Reading a Nanobody Interface with a GPW/gp25 Family Protein

The target is a GPW/gp25 family protein from Alteromonadales, possibly a single domain of it: MWQGMNKSTGRKITDAEHISQSVTDIITTPIGSRVMRRNYGSYVPRLLDYPQNNATRMRLIAATVMALTDFEPRIRVRKVEIYADKGGKMLMTINADRADSGEMLTLENIRMTTA

The binder is a nanobody, starting as: QVQLVESGGGVVQPGRSLRLSCAASGFTFDDYLEGWYRQAPGKQRELVAYIYSLDGDTRYADSVKGRFTISRDNSKNTMYLQMNSLKPEDTAVYYCARIDLYMSIQYYWGQGTQVTVSS

Backbone model:
């Protein structure tokens, strides 16, 4: 793992970066796309082909919580926000707590697509 | 005020079946995930199966696919886990879990029910 160290809290920053990378990988990996772990990932990439209305938003939130509960046990998701940037690309921000400490963690501007 | 109560655990021989129940009370929102987790002694809690309330979508751990079936009776506000072809490695405390998705994400757990598979 490559580190961007904070001198006073270096271990926590490294852990947060690892969690962020894991969360991004889980959300952006279509279920069934991994040969060795066919249940790994989320339904999020498939839902992005649908009209982006309230029903799709609810399903995106459920898909995110479902996948992270399975594959990223170091956090507990508290809120998922879905929005578009200036270029119309869909982004997700996740507010979570660390499961071991209760410390808040915000995972900002997660792109929901890999390309 | 909100409560999840598991029942149906017990001691059974390998190859036999059990059906777990999880009765939910006090919940008011219809957008939630509901499921089963299990924890064997000295191991981390692991997902067994879950169901999404709004469309009935289900997901199973690979180790239980084809043997376990999750279902829900909305009129009784009760979730079930039918466990067929039980193996000694299925021995664990099974927990009913619910994750409310409305507004903020809230996690709820039952007290657990013991399932023991041994000859």

The site has a helical part, including target Tyr43, Met58, Arg59, Ile61, Ala62, Val65, Met66 and Asp70, and a strand from Arg76 to Glu81. Both chains are numbered sequentially, without antibody conventions. Every structure and every effect on binding here is a computer model's judgment rather than a measurement.

What happens with Asp31Asn, in the binder's CDR1 loop, where the aspartate only grazes target Met58? Predicted affinity is higher, and this mutant becomes the running best. Asn31 rests against Met58, which probably prefers a small, uncharged amide to a carboxylate.

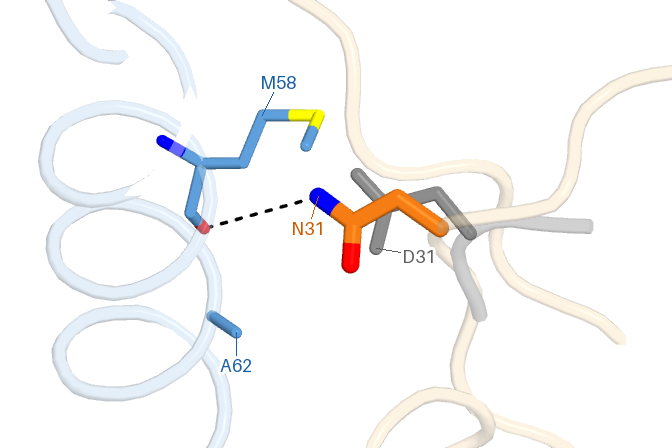
Asp31Asn, with the old side chain in gray, the new one in orange, and target Met58 and Ala62 in blue. Here and below, any dashes link polar atoms that lie close in one sampled model; the text follows the consensus of the predictions, so the two can differ.

In CDR2, binder Tyr50 lies against target Met66 and Thr69, while binder Arg59 touches Met66 and forms a salt bridge with target Asp70. What do Tyr50Thr and Arg59His do together? The mutant underperforms in silico and is set aside. The nanobody shifts, its Thr50 hydrogen-bonding to target Arg59 and its His59 to target Tyr50, while Asn31 leaves target Met58. The new bonds apparently cannot replace the hold around Met66.

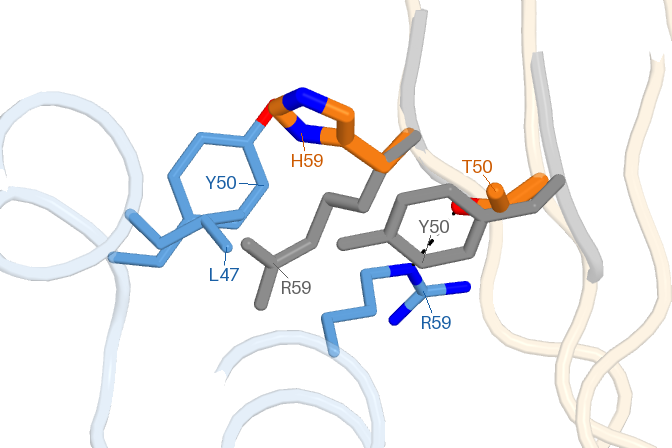
Arg59His and Tyr50Thr near target Leu47, Tyr50 and Arg59, with the old binder laid onto the new pose.

How about Leu54Tyr, where the leucine skims target Met58 and Arg59? Predicted affinity is about the same, so leucine stays. Tyr54 settles against Met58, while binder Arg59 meets target Ile31 and loses its salt bridge to Asp70. The gains and the loss may cancel.

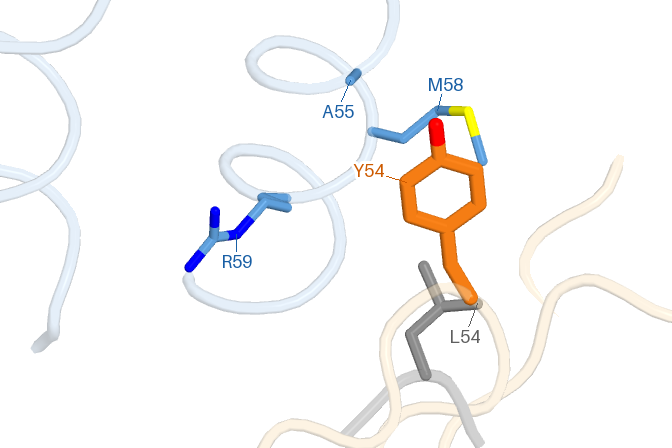
Leu54Tyr beside target Ala55, Met58 and Arg59.

Binder Tyr52 sits against target Ala62. What follows from Tyr52Lys? This mutant is expected to be a far weaker binder and is dropped. It cannot be placed reliably on the target. Plausibly, this largely nonpolar patch needs a broad ring, and a flexible, charged chain is a poor substitute.

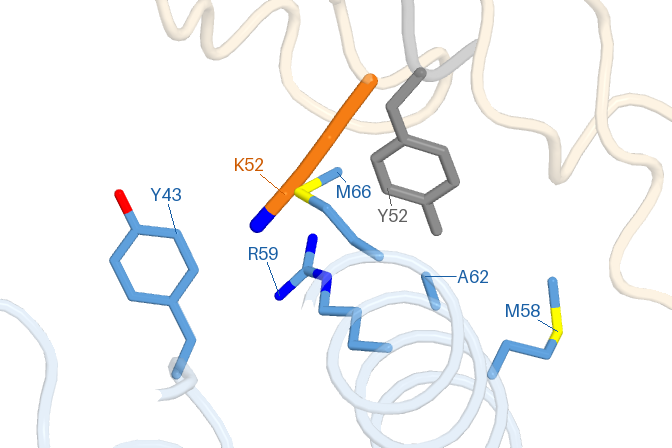
Tyr52Lys with target Tyr43, Met58, Arg59, Ala62 and Met66.

Binder Leu33 contacts target Val65 and Met66, binder Arg59 contacts Met66 and pairs with Asp70, and Met103 in CDR3 brushes target Lys79. How do Leu33Phe, Arg59Tyr and Met103Tyr fare? Predicted affinity is far lower, and none is kept. Again no dependable binding position emerges. Three added rings may crowd the interface, but the blame cannot be divided.

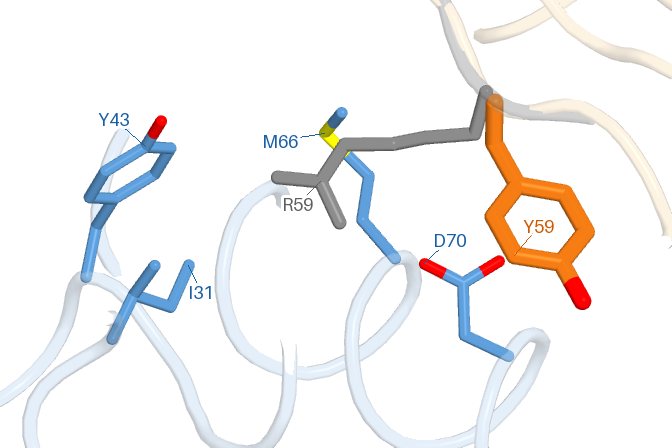
Arg59Tyr near target Ile31, Tyr43, Met66 and Asp70, with the mutant laid onto the earlier pose.

What would you expect from Tyr50His, Leu101Val and Tyr107His? Binder Tyr50 touches target Met66 and Thr69, Leu101 covers target Ile61, Ala62 and Val65, and Tyr107 lies along target Arg76 and Val77, hydrogen-bonding to the latter's backbone. The mutant underperforms in silico, and the running best stands. His50 gains a hydrogen bond to target Asp70 but leaves Thr69, Val101 loses Val65, and His107 keeps the backbone bond but no longer packs against Val77. Smaller side chains likely bury less of the target.

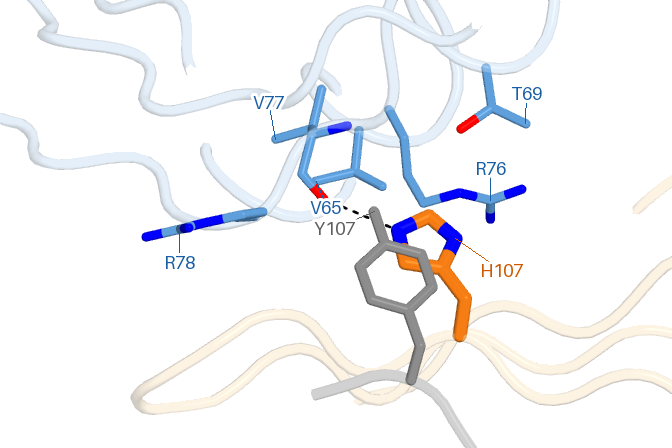
Tyr107His with target Val65, Thr69, Arg76, Val77 and Arg78.

Neither Ser53 nor Ile99 of the running best has a lasting contact with the target. What, then, of Ser53Val with Ile99Val? Predicted affinity is far higher, and both are carried forward. Neither valine steadily touches the target, but binder Met103 gains a backbone-to-backbone hydrogen bond with target Val80. One or both mutations may help align CDR3 with the strand, though their own contacts offer no explanation.

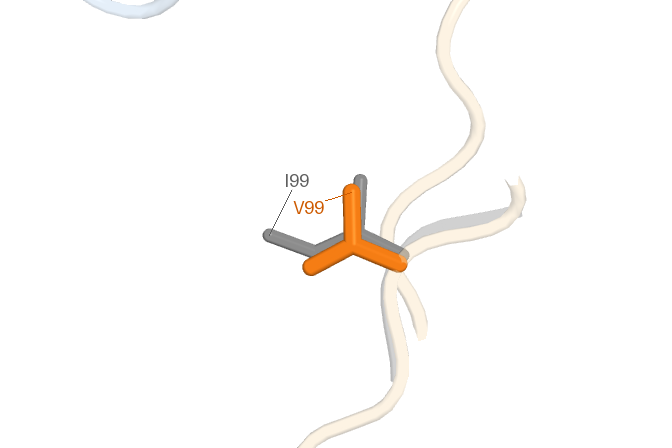
Ile99Val, with no target residue close enough to draw.

Binder Leu33 now rests on target Met66, Asp100 has no regular partner on the target, and Tyr102 just reaches target Ile61. Where do Leu33Ile, Asp100Glu and Tyr102Gly lead? The result is expected to be a weaker binder and is not kept. Ile33 touches both Val65 and Met66, but the backbone bond to target Val80 disappears. Glycine's flexibility could be loosening CDR3, although its effect is not isolated.

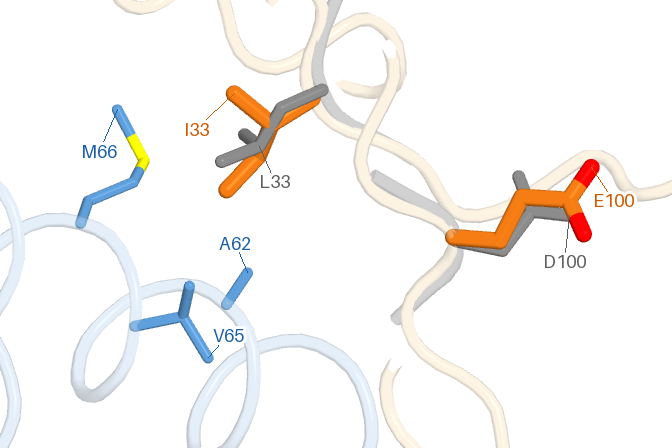
Leu33Ile and Asp100Glu with target Ala62, Val65 and Met66.

What comes of combining Asp30Pro, Asp57Ile and Ser104Glu? The old residues make only glancing contacts: Asp30 with target Met58, Asp57 with target Tyr43 and Met66, and Ser104 with target Arg78 and Lys79. The mutant outperforms the running best in silico and replaces it. Pro30 makes no steady contact, but Ile57 leans on Tyr43, Glu104 lies against Lys79, and binder Leu101 picks up target Ile61. A nonpolar group beside a ring and an acid beside a lysine could both contribute.

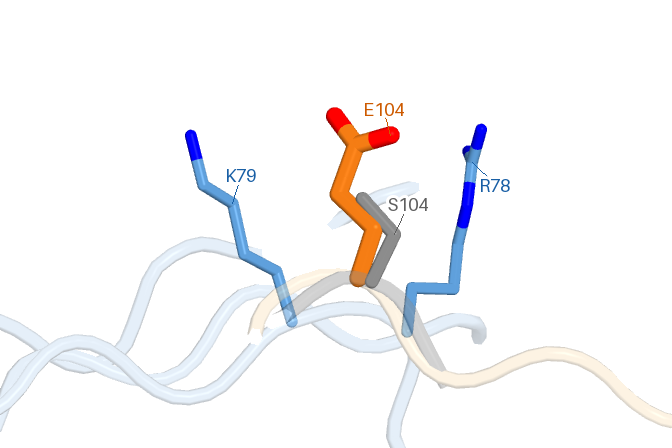
Ser104Glu beside target Arg78 and Lys79.

Binder Leu54 skims target Met58 and Arg59, binder Arg59 pairs with target Asp70, and Ile105 nestles against target Val65, Val77 and Arg78, bonding backbone to backbone with Arg78. What do Leu54Ser, Arg59Lys and Ile105Leu bring? Predicted affinity is much lower, so all are discarded. Ser54 loses touch, while Lys59 keeps the salt bridge and Leu105 keeps the isoleucine's partners. The cost may lie elsewhere, since binder Asn31 and Tyr50 lose hydrogen bonds they make to the target in the running best.

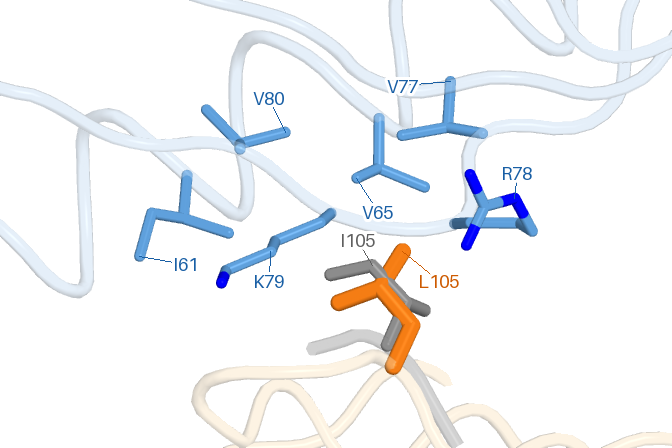
Ile105Leu among target Ile61, Val65 and Val77 through Val80.

Binder Asn31 touches target Met58 and hydrogen-bonds to its backbone. How does Asn31Met compare? It underperforms by a wide margin in silico, and asparagine stays. Met31 contacts target Met58 and Arg59, but its side chain cannot donate that bond, and binder Asp55, Leu101 and Met103 each lose an interaction. The small amide seems to position the binder in a way that greasy bulk cannot.

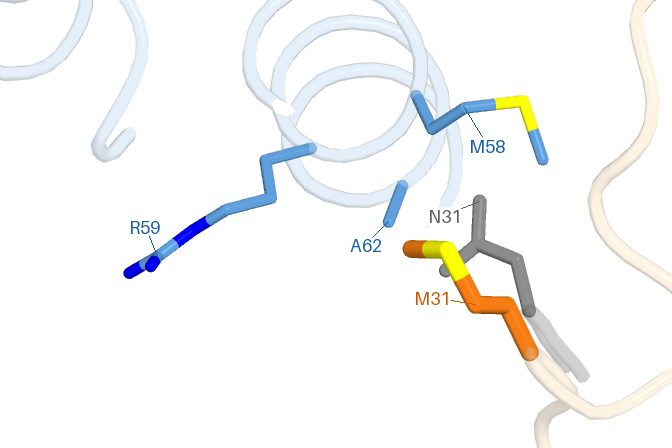
Asn31Met near target Met58, Arg59 and Ala62.

And Leu54Val with Asp55Trp and Ile57Leu? Binder Leu54 grazes target Met58 and Arg59, Asp55 forms a salt bridge with that arginine, and Ile57 touches target Tyr43. Predicted affinity is essentially unchanged, as is the running best. Trp55 spreads over target Tyr43, Leu47, Arg59 and Met66, and Leu57 reaches Tyr43 and Met66. This extra burial may just offset losing the salt bridge, binder Tyr50's bond to the Met66 backbone, and Leu101's contact with target Ile61.

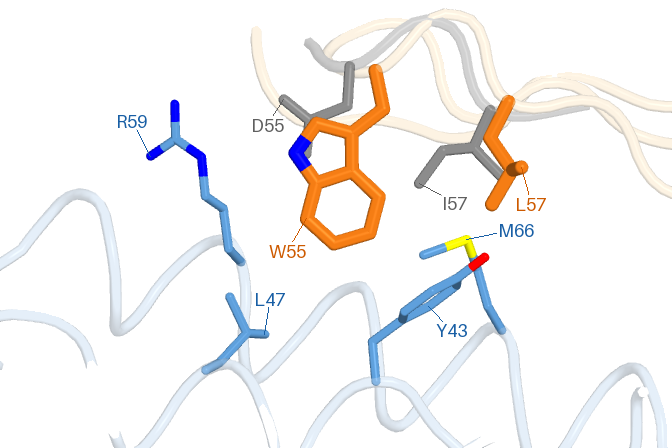
Asp55Trp and Ile57Leu with target Tyr43, Leu47, Arg59 and Met66.

Binder Tyr52 now spans target Arg59, Ala62 and Met66, while Met103 lies against target Lys79 and Glu81 and bonds to the Val80 backbone. What is the effect of Tyr52Val plus Met103Trp? The mutant is expected to be a much weaker binder and is left behind. Val52 reaches only Met66, Trp103 merely brushes the strand, and binder Glu104 loses Lys79. Valine may be too small, tryptophan too bulky, or both.

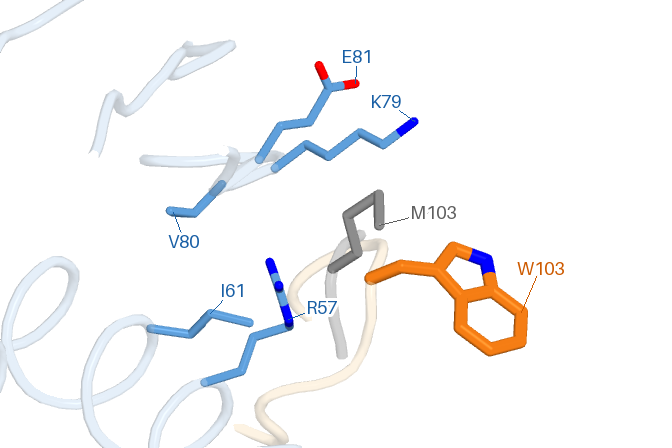
Met103Trp near target Arg57, Ile61, Lys79, Val80 and Glu81.

What about Asp55Asn, Val99Ile and Met103Asp? Binder Asp55 pairs with target Arg59, Val99 has no steady contact, and Met103 holds the target strand as before. Predicted affinity is lower, and the running best remains. Asn55 disengages, and binder Leu101 leaves target Ile61. Asp103 keeps the Val80 bond and forms a salt bridge with target Arg57, but gives up Lys79 and Glu81. The new charge pair apparently does not cover these losses.

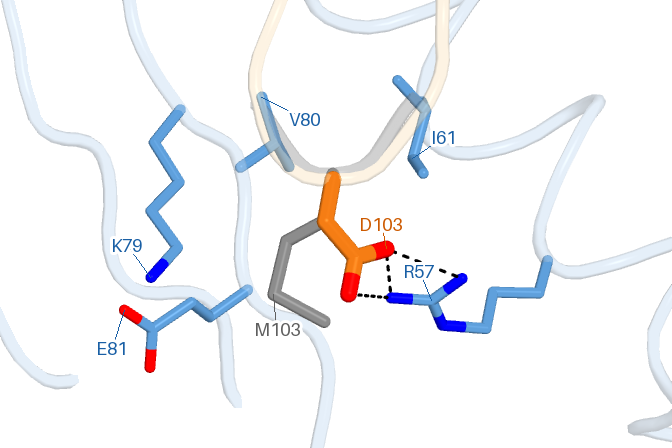
Met103Asp with target Arg57, Ile61, Lys79, Val80 and Glu81.

Binder Leu33 touches target Met66, Tyr52 covers target Arg59, Ala62 and Met66, and binder Arg59 pairs with target Asp70. How do Leu33Val, Tyr52Phe and Arg59Tyr turn out? They greatly underperform in silico and are dropped. The nanobody moves, putting Val33 on target Ala62 and Met66, Phe52 on target Met58 and Arg59, and Tyr59 on target Tyr43. Binder Asn31 and Tyr50 lose their hydrogen bonds to the target, which probably accounts for part of the decline.

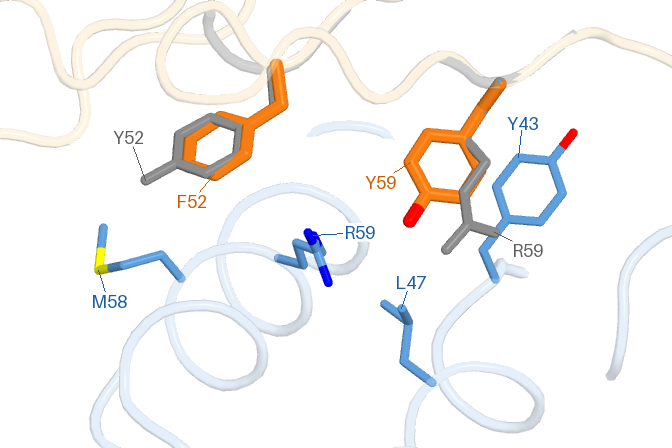
Tyr52Phe and Arg59Tyr near target Tyr43, Leu47, Met58 and Arg59, with the old binder laid onto the new pose.

What do Phe29Ser, Leu54Ile and Ile57Ser do? Binder Phe29 has no persistent target contact, Leu54 skims target Met58 and Arg59, and Ile57 rests on target Tyr43. Predicted affinity is far lower, and none is retained. Ile54 meets Met58, while Ser57 leaves Tyr43 and only grazes target Met66. These contacts hardly explain so large a drop; losing Phe29 might also undermine the shape of CDR1.

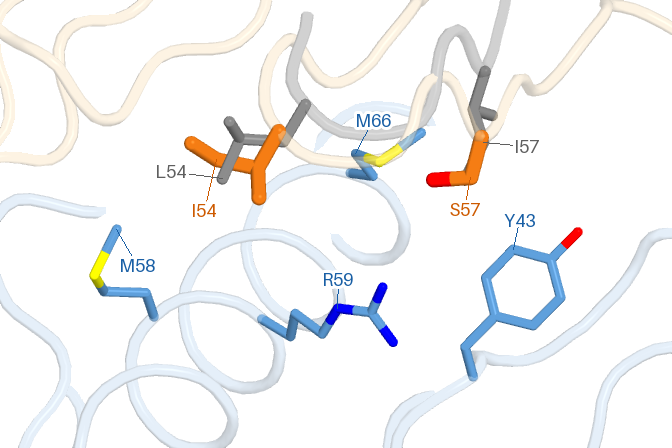
Leu54Ile and Ile57Ser with target Tyr43, Met58, Arg59 and Met66.

The best design overall carries Asp30Pro, Asp31Asn, Ser53Val, Asp57Ile, Ile99Val and Ser104Glu, and is expected to be a far stronger binder than the start: QVQLVESGGGVVQPGRSLRLSCAASGFTFPNYLEGWYRQAPGKQRELVAYIYVLDGITRYADSVKGRFTISRDNSKNTMYLQMNSLKPEDTAVYYCARVDLYMEIQYYWGQGTQVTVSS

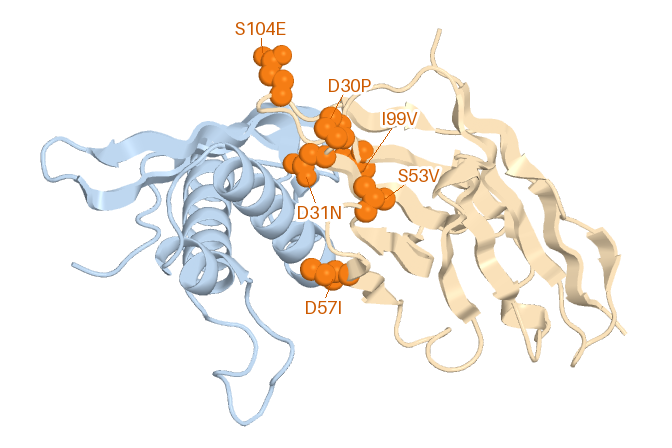
The whole final complex, with the target pale blue, the binder pale orange, and side chains that differ from the start as orange spheres.

So what does this target want? On its helical surface, the predictions favor a small amide at binder position 31 for the target Met58 backbone, tyrosines at 50 and 52 around target Met66, and aliphatic side chains at 33, 57 and 101. Binder Asp55 and Arg59 complement target Arg59 and Asp70, though either salt bridge can go without a clear predicted cost when new packing appears.

Along the target strand, they favor a CDR3 that bonds to the backbone of Val77, Arg78 and Val80 through binder Tyr107, Ile105 and Met103, with Glu104 beside target Lys79. Valines at binder positions 53 and 99 are favored as a pair, despite making no steady contact.

The predictions argue most directly against lysine at binder position 52 and methionine at 31. They also disfavor the combinations that replace binder Arg59, shrink the residues covering the helix, or put a large ring at 103, although no single mutation there can be blamed.